User: The target is a response regulator from Noviherbaspirillum sp., possibly just one domain of it.

Target sequence: MPRLQSDTQAAGYNAPNPPARVLIVEDNHHLAQLFSDLLEVLGCTSDVALSARSGLDMVHKKRPDLIFCDLRLPGEMDGFGFAREFRSMSLSPFVPLVAVTGLCTAEDREKAMQAGFDRIFIKPLKFNEIQELVDSLHR

Starting binder sequence: MTEIEKIIKSLRKKVKILIKREKKGFPDTDEARELAEELKELIKFFKKNGEPDSELFEELQMMYQLVKYLIKKNKQ

Predicted complex (target, then binder):
């Protein structure tokens, strides 16, 4: 009898991978909606948070597979603050957190890494960078 | 409303319609190509003559990326 791979099955069943869930933290609702539309065309589902606080509330309700967060957010908490709070939640499995910024000095890069960002994307965002990252989640 | 804000508002509407058609399974490839050329020329104009507000220009560039992808996706 040929050996089946059923004995290597992890938790759950052998369904196709569900679409990646992406959280977008961006205070400009037009930009956020375009980003959401792009991600949906790429085969993801997405949620939009217009503030860092709203983003944290959404993470508590439903864990994302990937987060894009603008470094510049209005109000009491900016993108660095979002990252620090998000990382303090110590979610498992690990959730990639990507900073989005128009300008990235060496100081901004260090501050973002210290806050818990894994990557920094410089505006204007390029489709191939987003696609590549999204594809890495579906492996 | 400034001339650029009027242009962006018109482009938002066109992009929204195009995405809606994509989601319904009835893409409009001819409109997508026309919109891509319009976006491309406008982006080129602003790069040469002075970029608008950074968020408006970013939005314009994101519209272009999305429309280009729709053209590529439906190129069969």
């Amino acid at each position: 009898m040929p050996r089946l791979q059923s004995d290597t099955q992890a938790a759950g069943y052998n369904a196709p991978n569900p679409p990646a869930r992406v959280l977008i933290v961006e205070d400009n609702h037009h930009l956020a909606q375009l980003f959401s539309d792009l991600l949906e065309v790429l085969g993801c589902t997405s949620d939009v948070a217009l503030s860092a606080r709203s983003g944290l509330d959404m993470v508590h309700k439903k864990r994302p597979d990937l987060i894009f967060c603008d470094l510049r957010l209005p109000g009491e908490m900016d993108g660095f603050g979002f990252a620090r709070e998000f990382r303090s939640m110590s979610l498992s499995p690990f959730v990639p957190l990507v900073a989005v910024t128009g300008l990235c000095t060496a100081e901004d890069r260090e501050k973002a890494m210290q806050a818990g960002f894994d990557r920094i994307f410089i505006k204007p965002l390029k489709f191939n960078e987003i696609q590549e990252l999204v594809d890495s989640l579906h492996r | 409303m400034t001339e650029i804000e009027k242009i962006i508002k018109s482009l938002r509407k066109k992009v929204k319609i195009l995405i809606k058609r994509e989601k319904k399974g009835f893409p409009d490839t001819d409109e997508a190509r026309e919109l891509a050329e319009e976006l491309k020329e406008l982006i080129k104009f602003f790069k040469k003559n002075g970029e608008p507000d950074s968020e408006l220009f970013e939005e314009l560039q994101m519209m272009y990326q999305l429309v280009k992808y729709l053209i590529k996706k439906n190129k069969q």

Reply: Every structure and binding outcome here comes from computation, not measurement.

User: What does I19L do to the starting binder?

Reply: Predicted binding is essentially unchanged. Leucine rests against target D37 just as isoleucine does, so the two similar side chains seem interchangeable here. The starting design remains the reference.

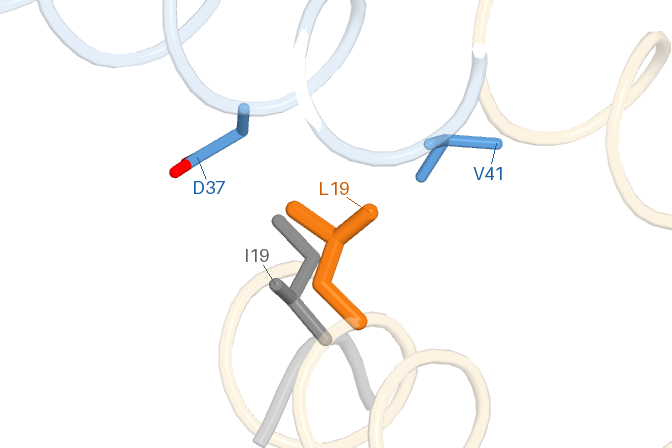
I19L near target D37 and V41, with the old side chain gray, the new one orange and target residues blue. Here and below, any dashes link polar atoms that lie close in one sampled model; only those that persist from model to model count as bonds in the text.

User: And E59A+M63I?

Reply: This pair reduces predicted binding. In the binder's third helix, E59 lies against target H30, L31 and L34, whereas alanine only grazes the two leucines. I63 keeps the contact M63 makes with target L34. Lost packing at 59 is a plausible cause, but the mutations are not separated.

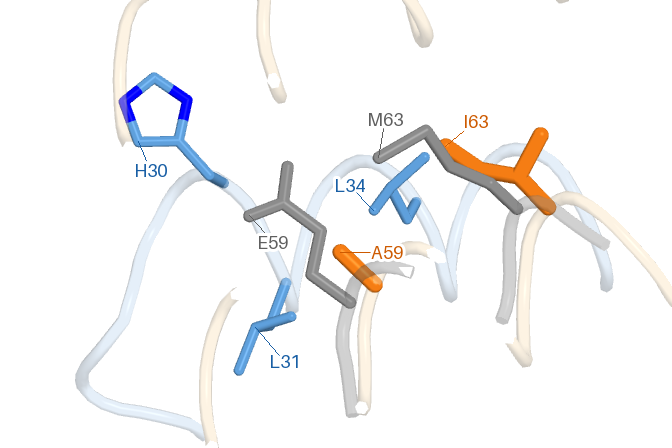
E59A+M63I beside target H30, L31 and L34.

User: What about E59R?

Reply: Predicted binding is reduced. Arginine reaches the same three target residues, but binder R12 leaves target H30 for L34 and D37. Reversing the charge may displace that neighboring arginine, which suggests that length alone cannot replace glutamate.

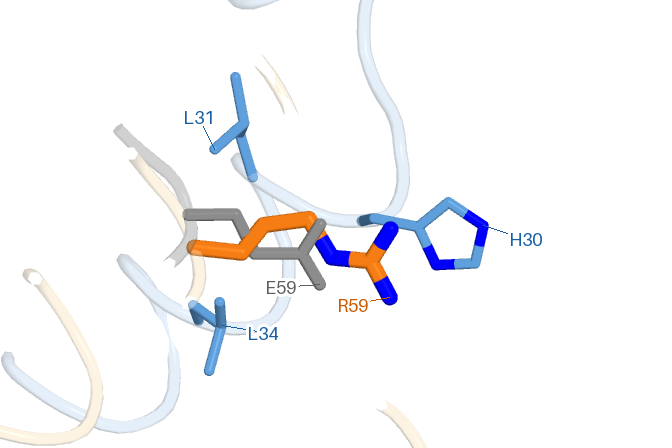
E59R with target H30, L31 and L34.

User: How does R12K fare?

Reply: It lowers predicted binding. From the binder's first helix, R12 leans on target H30, which lysine hardly reaches. Binder E55 also loses its hydrogen bond to target N28, though E59 gains one. The charge is preserved, so arginine's broad, flat tip may be what counts.

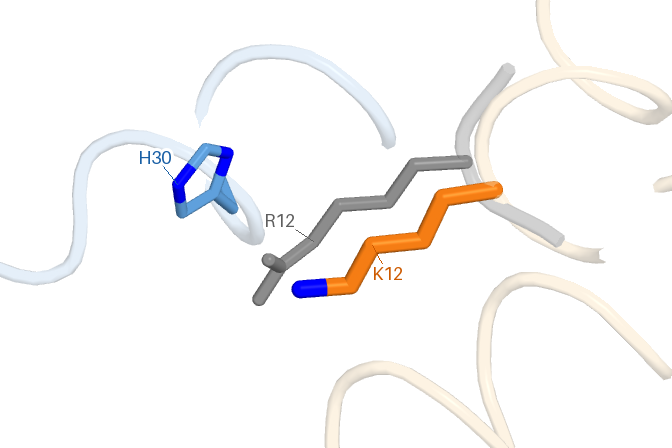
R12K next to target H30.

User: What happens with V15A?

Reply: Predicted binding stays about level. Binder V15 only brushes target L34, and alanine makes no lasting contact, so there is apparently little to lose.

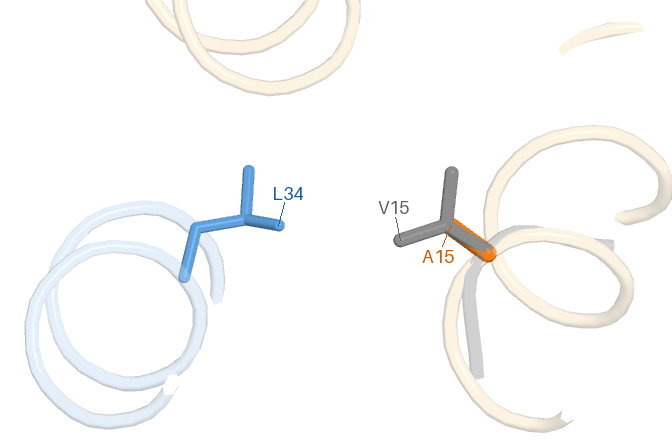
V15A near target L34.

User: And E58H?

Reply: There is no real change in predicted binding. Binder E58 touches target L31 and forms a salt bridge with target K123; histidine keeps only packing against K123. The bridge seems dispensable, perhaps because exposed charges are already well served by water.

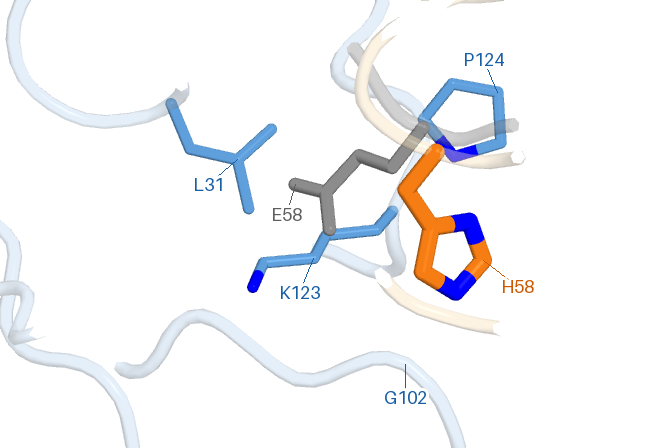
E58H with target L31, K123 and P124.

User: What does I19H+E59K give?

Reply: Predicted binding is sharply reduced. The binder cannot be placed reliably, so there are no new contacts to compare with those of I19 on target D37 and E59 on target H30, L31 and L34. Lysine repeats the charge reversal of E59R, but histidine's share is unknown.

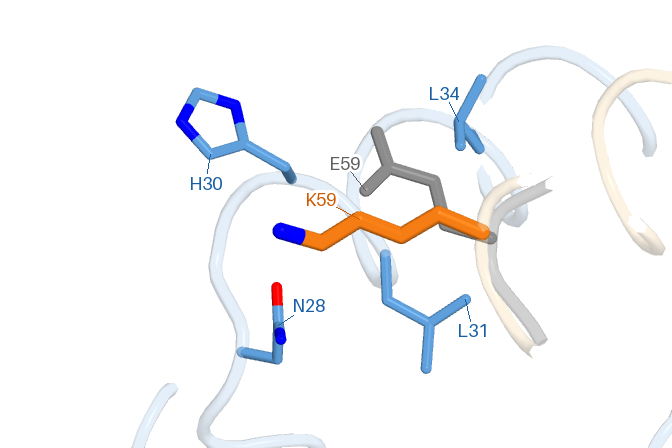
The E59K mutation with target N28, H30, L31 and L34.

User: How about E55L+Y69N?

Reply: The design suffers a large reduction in predicted binding. Leucine at 55 removes an acid from beside target E26 and D27, but also gives up the hydrogen bond to target N28. Binder Y69 covers target V41, L42 and F127, while the small, polar asparagine reaches only F127. Either loss could matter.

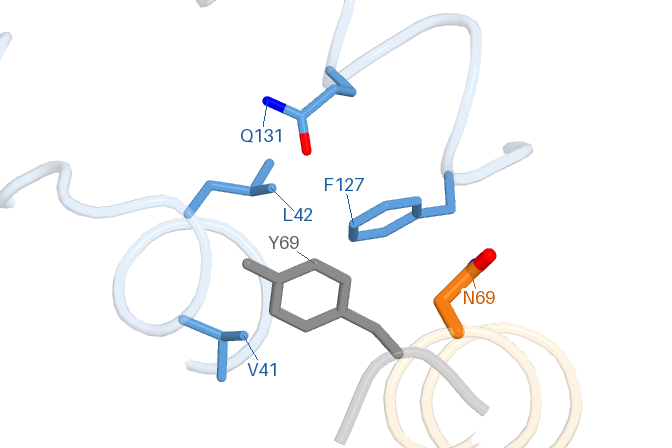
The Y69N mutation with target V41, L42 and F127.

User: And R12Q+E59S?

Reply: Predicted binding falls steeply. Glutamine scarcely meets target H30, and serine merely skims the H30, L31 and L34 surface that glutamate occupies. Binder E55 loses its bond to target N28 too. Weakening both contacts with H30 probably loosens this end of the interface.

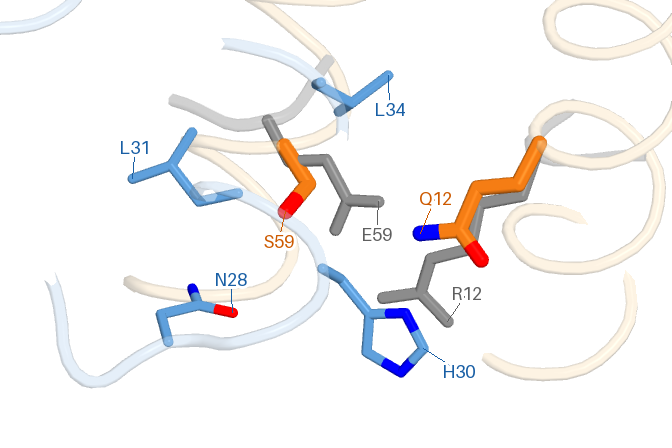
R12Q+E59S around target N28, H30, L31 and L34.

User: What is the effect of E58I+L66I?

Reply: It leaves predicted binding about the same. I58 loses the salt bridge but lies against target L31, K123 and P124. I66 keeps leucine's contact with target L38 and adds L34 and F127. Both sites appear to accept a branched hydrophobic residue, yet the added contacts bring no net gain, and neither mutation is kept.

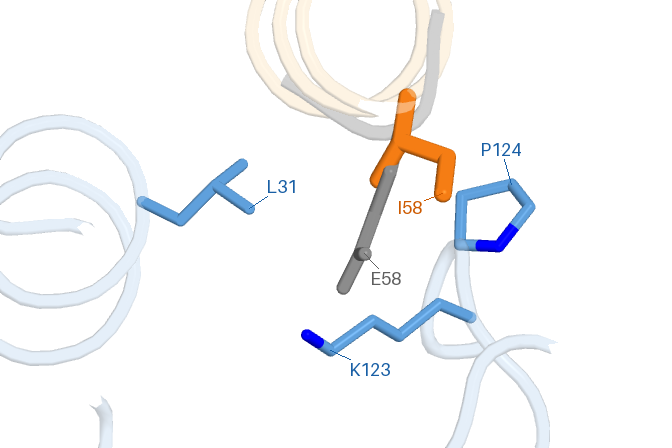
The E58I mutation against target L31, K123 and P124.

User: What about E58Q+E59T?

Reply: Predicted binding is greatly reduced. Q58 touches target K123 and P124 without a salt bridge. T59 retains only target L34, and binder R12 comes away from target H30. A new bridge from binder K16 to target D37 does not compensate. Since 58 tolerates other replacements, threonine is the likelier cause, though it is not tested alone.

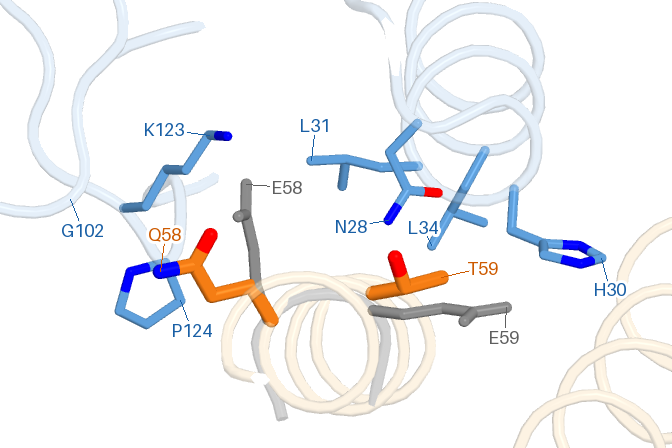
E58Q+E59T with target H30, L31, L34, K123 and P124.

User: And E59Y+L66D?

Reply: Here predicted binding drops a long way, and no dependable arrangement of the complex emerges. Aspartate would put a charge where binder L66 meets the hydrophobic target L38, and tyrosine might crowd the space by target H30. Both explanations are chemical inference.

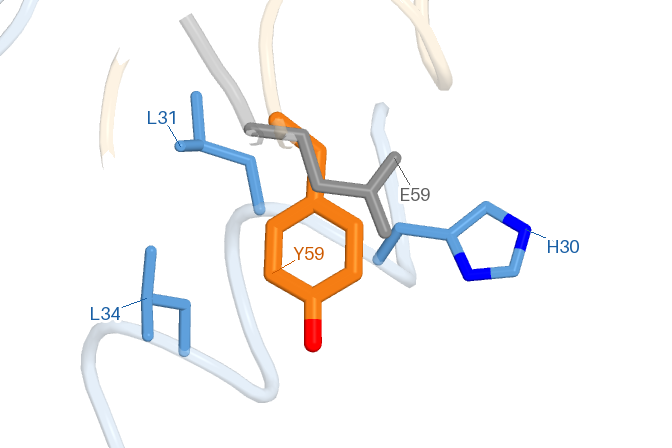
The E59Y mutation with target H30, L31 and L34.

User: What does M62F do?

Reply: Predicted binding is improved. Binder M62 contacts target L34 and F35; phenylalanine keeps both and adds L31, L38, L125 and F127. The ring seems to fill this hydrophobic hollow more completely, shielding more of it from water. Binder L66 also gains target F127. This design becomes the reference.

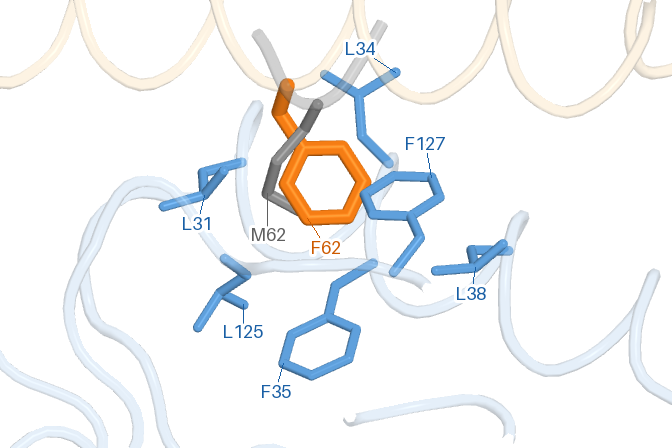
M62F among target L31, L34, F35, L38, L125 and F127.

User: On that reference, how does R12K+L66K fare?

Reply: Predicted binding is reduced by a wide margin, with no trustworthy placement of the binder. R12K already weakens the target H30 contact in the starting design. Lysine at 66 would also bring a charge against target L38 and F127, a plausible further cost.

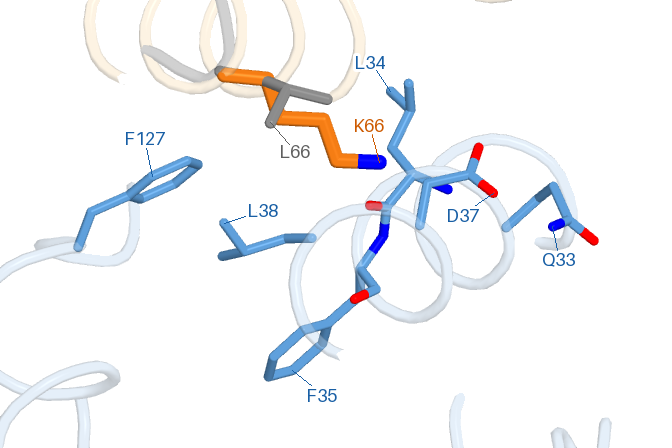
The L66K mutation, overlaid on the earlier design's pose, near target L34, L38 and F127.

User: And R12A?

Reply: It reduces predicted binding. Alanine is too short to stay in touch with target H30, and a new hydrogen bond from binder E59 to target N28 does not make up for it. As with lysine, losing the H30 contact seems costly.

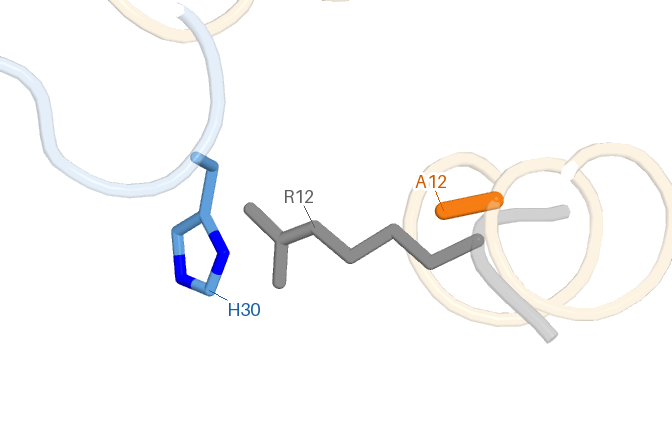
R12A near target H30.

User: What happens with I19P?

Reply: A large reduction in predicted binding follows. Proline loses the contact with target D37, and binder K23 loses its salt bridge to that residue. Unlike leucine, proline cannot donate a backbone hydrogen bond, so it may distort the binder's first helix.

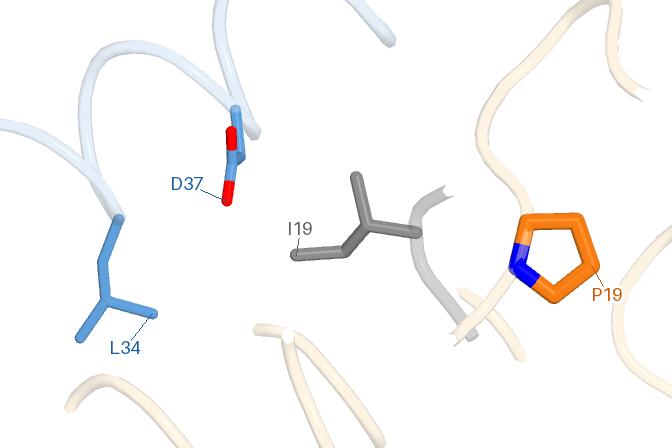
I19P near target L34 and D37.

User: What about F62M+Y69L?

Reply: This improves predicted binding, and the design becomes the reference. Restoring methionine narrows position 62's contacts to target L34, F35 and L38. L69 gives up tyrosine's hydrogen bond to target Q131 but adds V41 to its contacts with L38, L42 and F127. Binder E55 regains its original hydrogen bond to target N28, and binder Q65 picks up target L125. The only remaining difference from the start is Y69L, so the gain over the start belongs to leucine, which presumably fits this nonpolar patch more snugly.

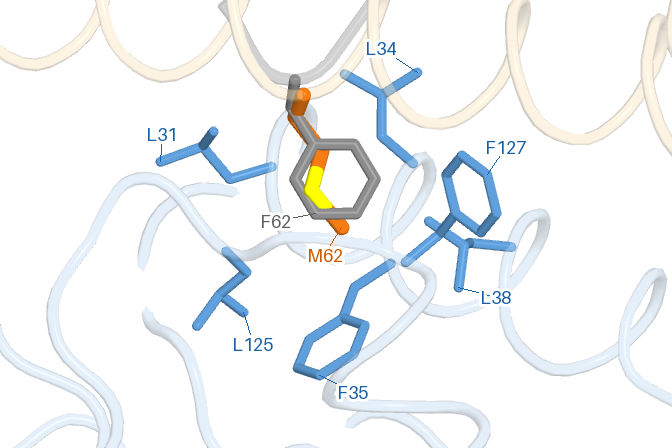
The F62M mutation among target L31, L34, F35, L38, L125 and F127.

User: And Q65Y?

Reply: Predicted binding is reduced. Binder Q65 lies along target L125 and K126 and hydrogen bonds to the backbone of F127. Tyrosine loses that bond and touches the loop only lightly, while binder M62 loses target L38 and binder K68 loses target F127. The ring may be too bulky for a site suited to a slim amide.

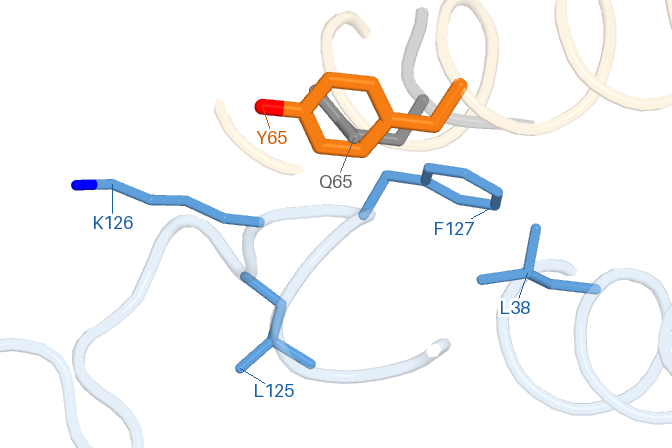
Q65Y beside target L38, L125, K126 and F127.

User: Which design is best overall?

Reply: The starting binder with Y69L alone. Its predicted binding is greatly improved over the start, and its interface is modelled with confidence.

Final sequence: MTEIEKIIKSLRKKVKILIKREKKGFPDTDEARELAEELKELIKFFKKNGEPDSELFEELQMMYQLVKLLIKKNKQ

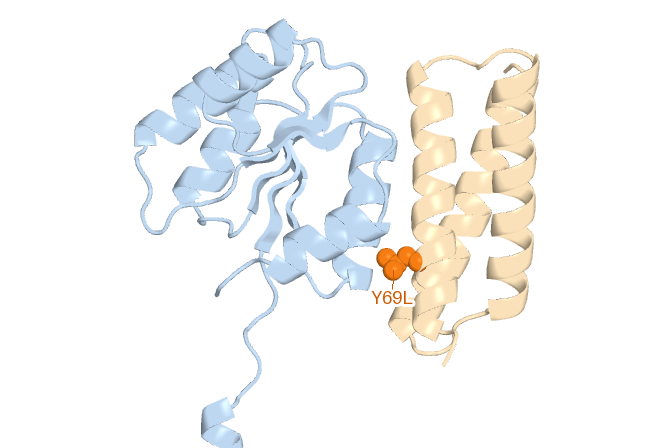
The final complex, with the target pale blue, the binder pale orange and the changed side chain, Y69L, as orange spheres.

User: What does this target want from a binder?

Reply: The predictions favor a helix that lays hydrophobic side chains from binder positions 62, 66 and 69 across target L34, F35, L38, V41, L42 and F127. Leucine is preferred at 69. Phenylalanine beats methionine at 62 when 69 is tyrosine, but is untested alongside L69. Position 66 appears to suit leucine or isoleucine.

Around that core, the predictions favor binder R12 and E59 against target H30, and Q65 bonded to the target's F127 backbone. Binder E55 bonds to target N28, though its contribution is never isolated. There is more freedom at binder positions 15 and 58, and 19 accepts leucine.

The things to avoid are proline at 19, tyrosine at 65, lysine or alanine at 12, and replacing E59. Charges at 66 and asparagine at 69 also look unfavorable for predicted binding, although that evidence comes only from paired mutations.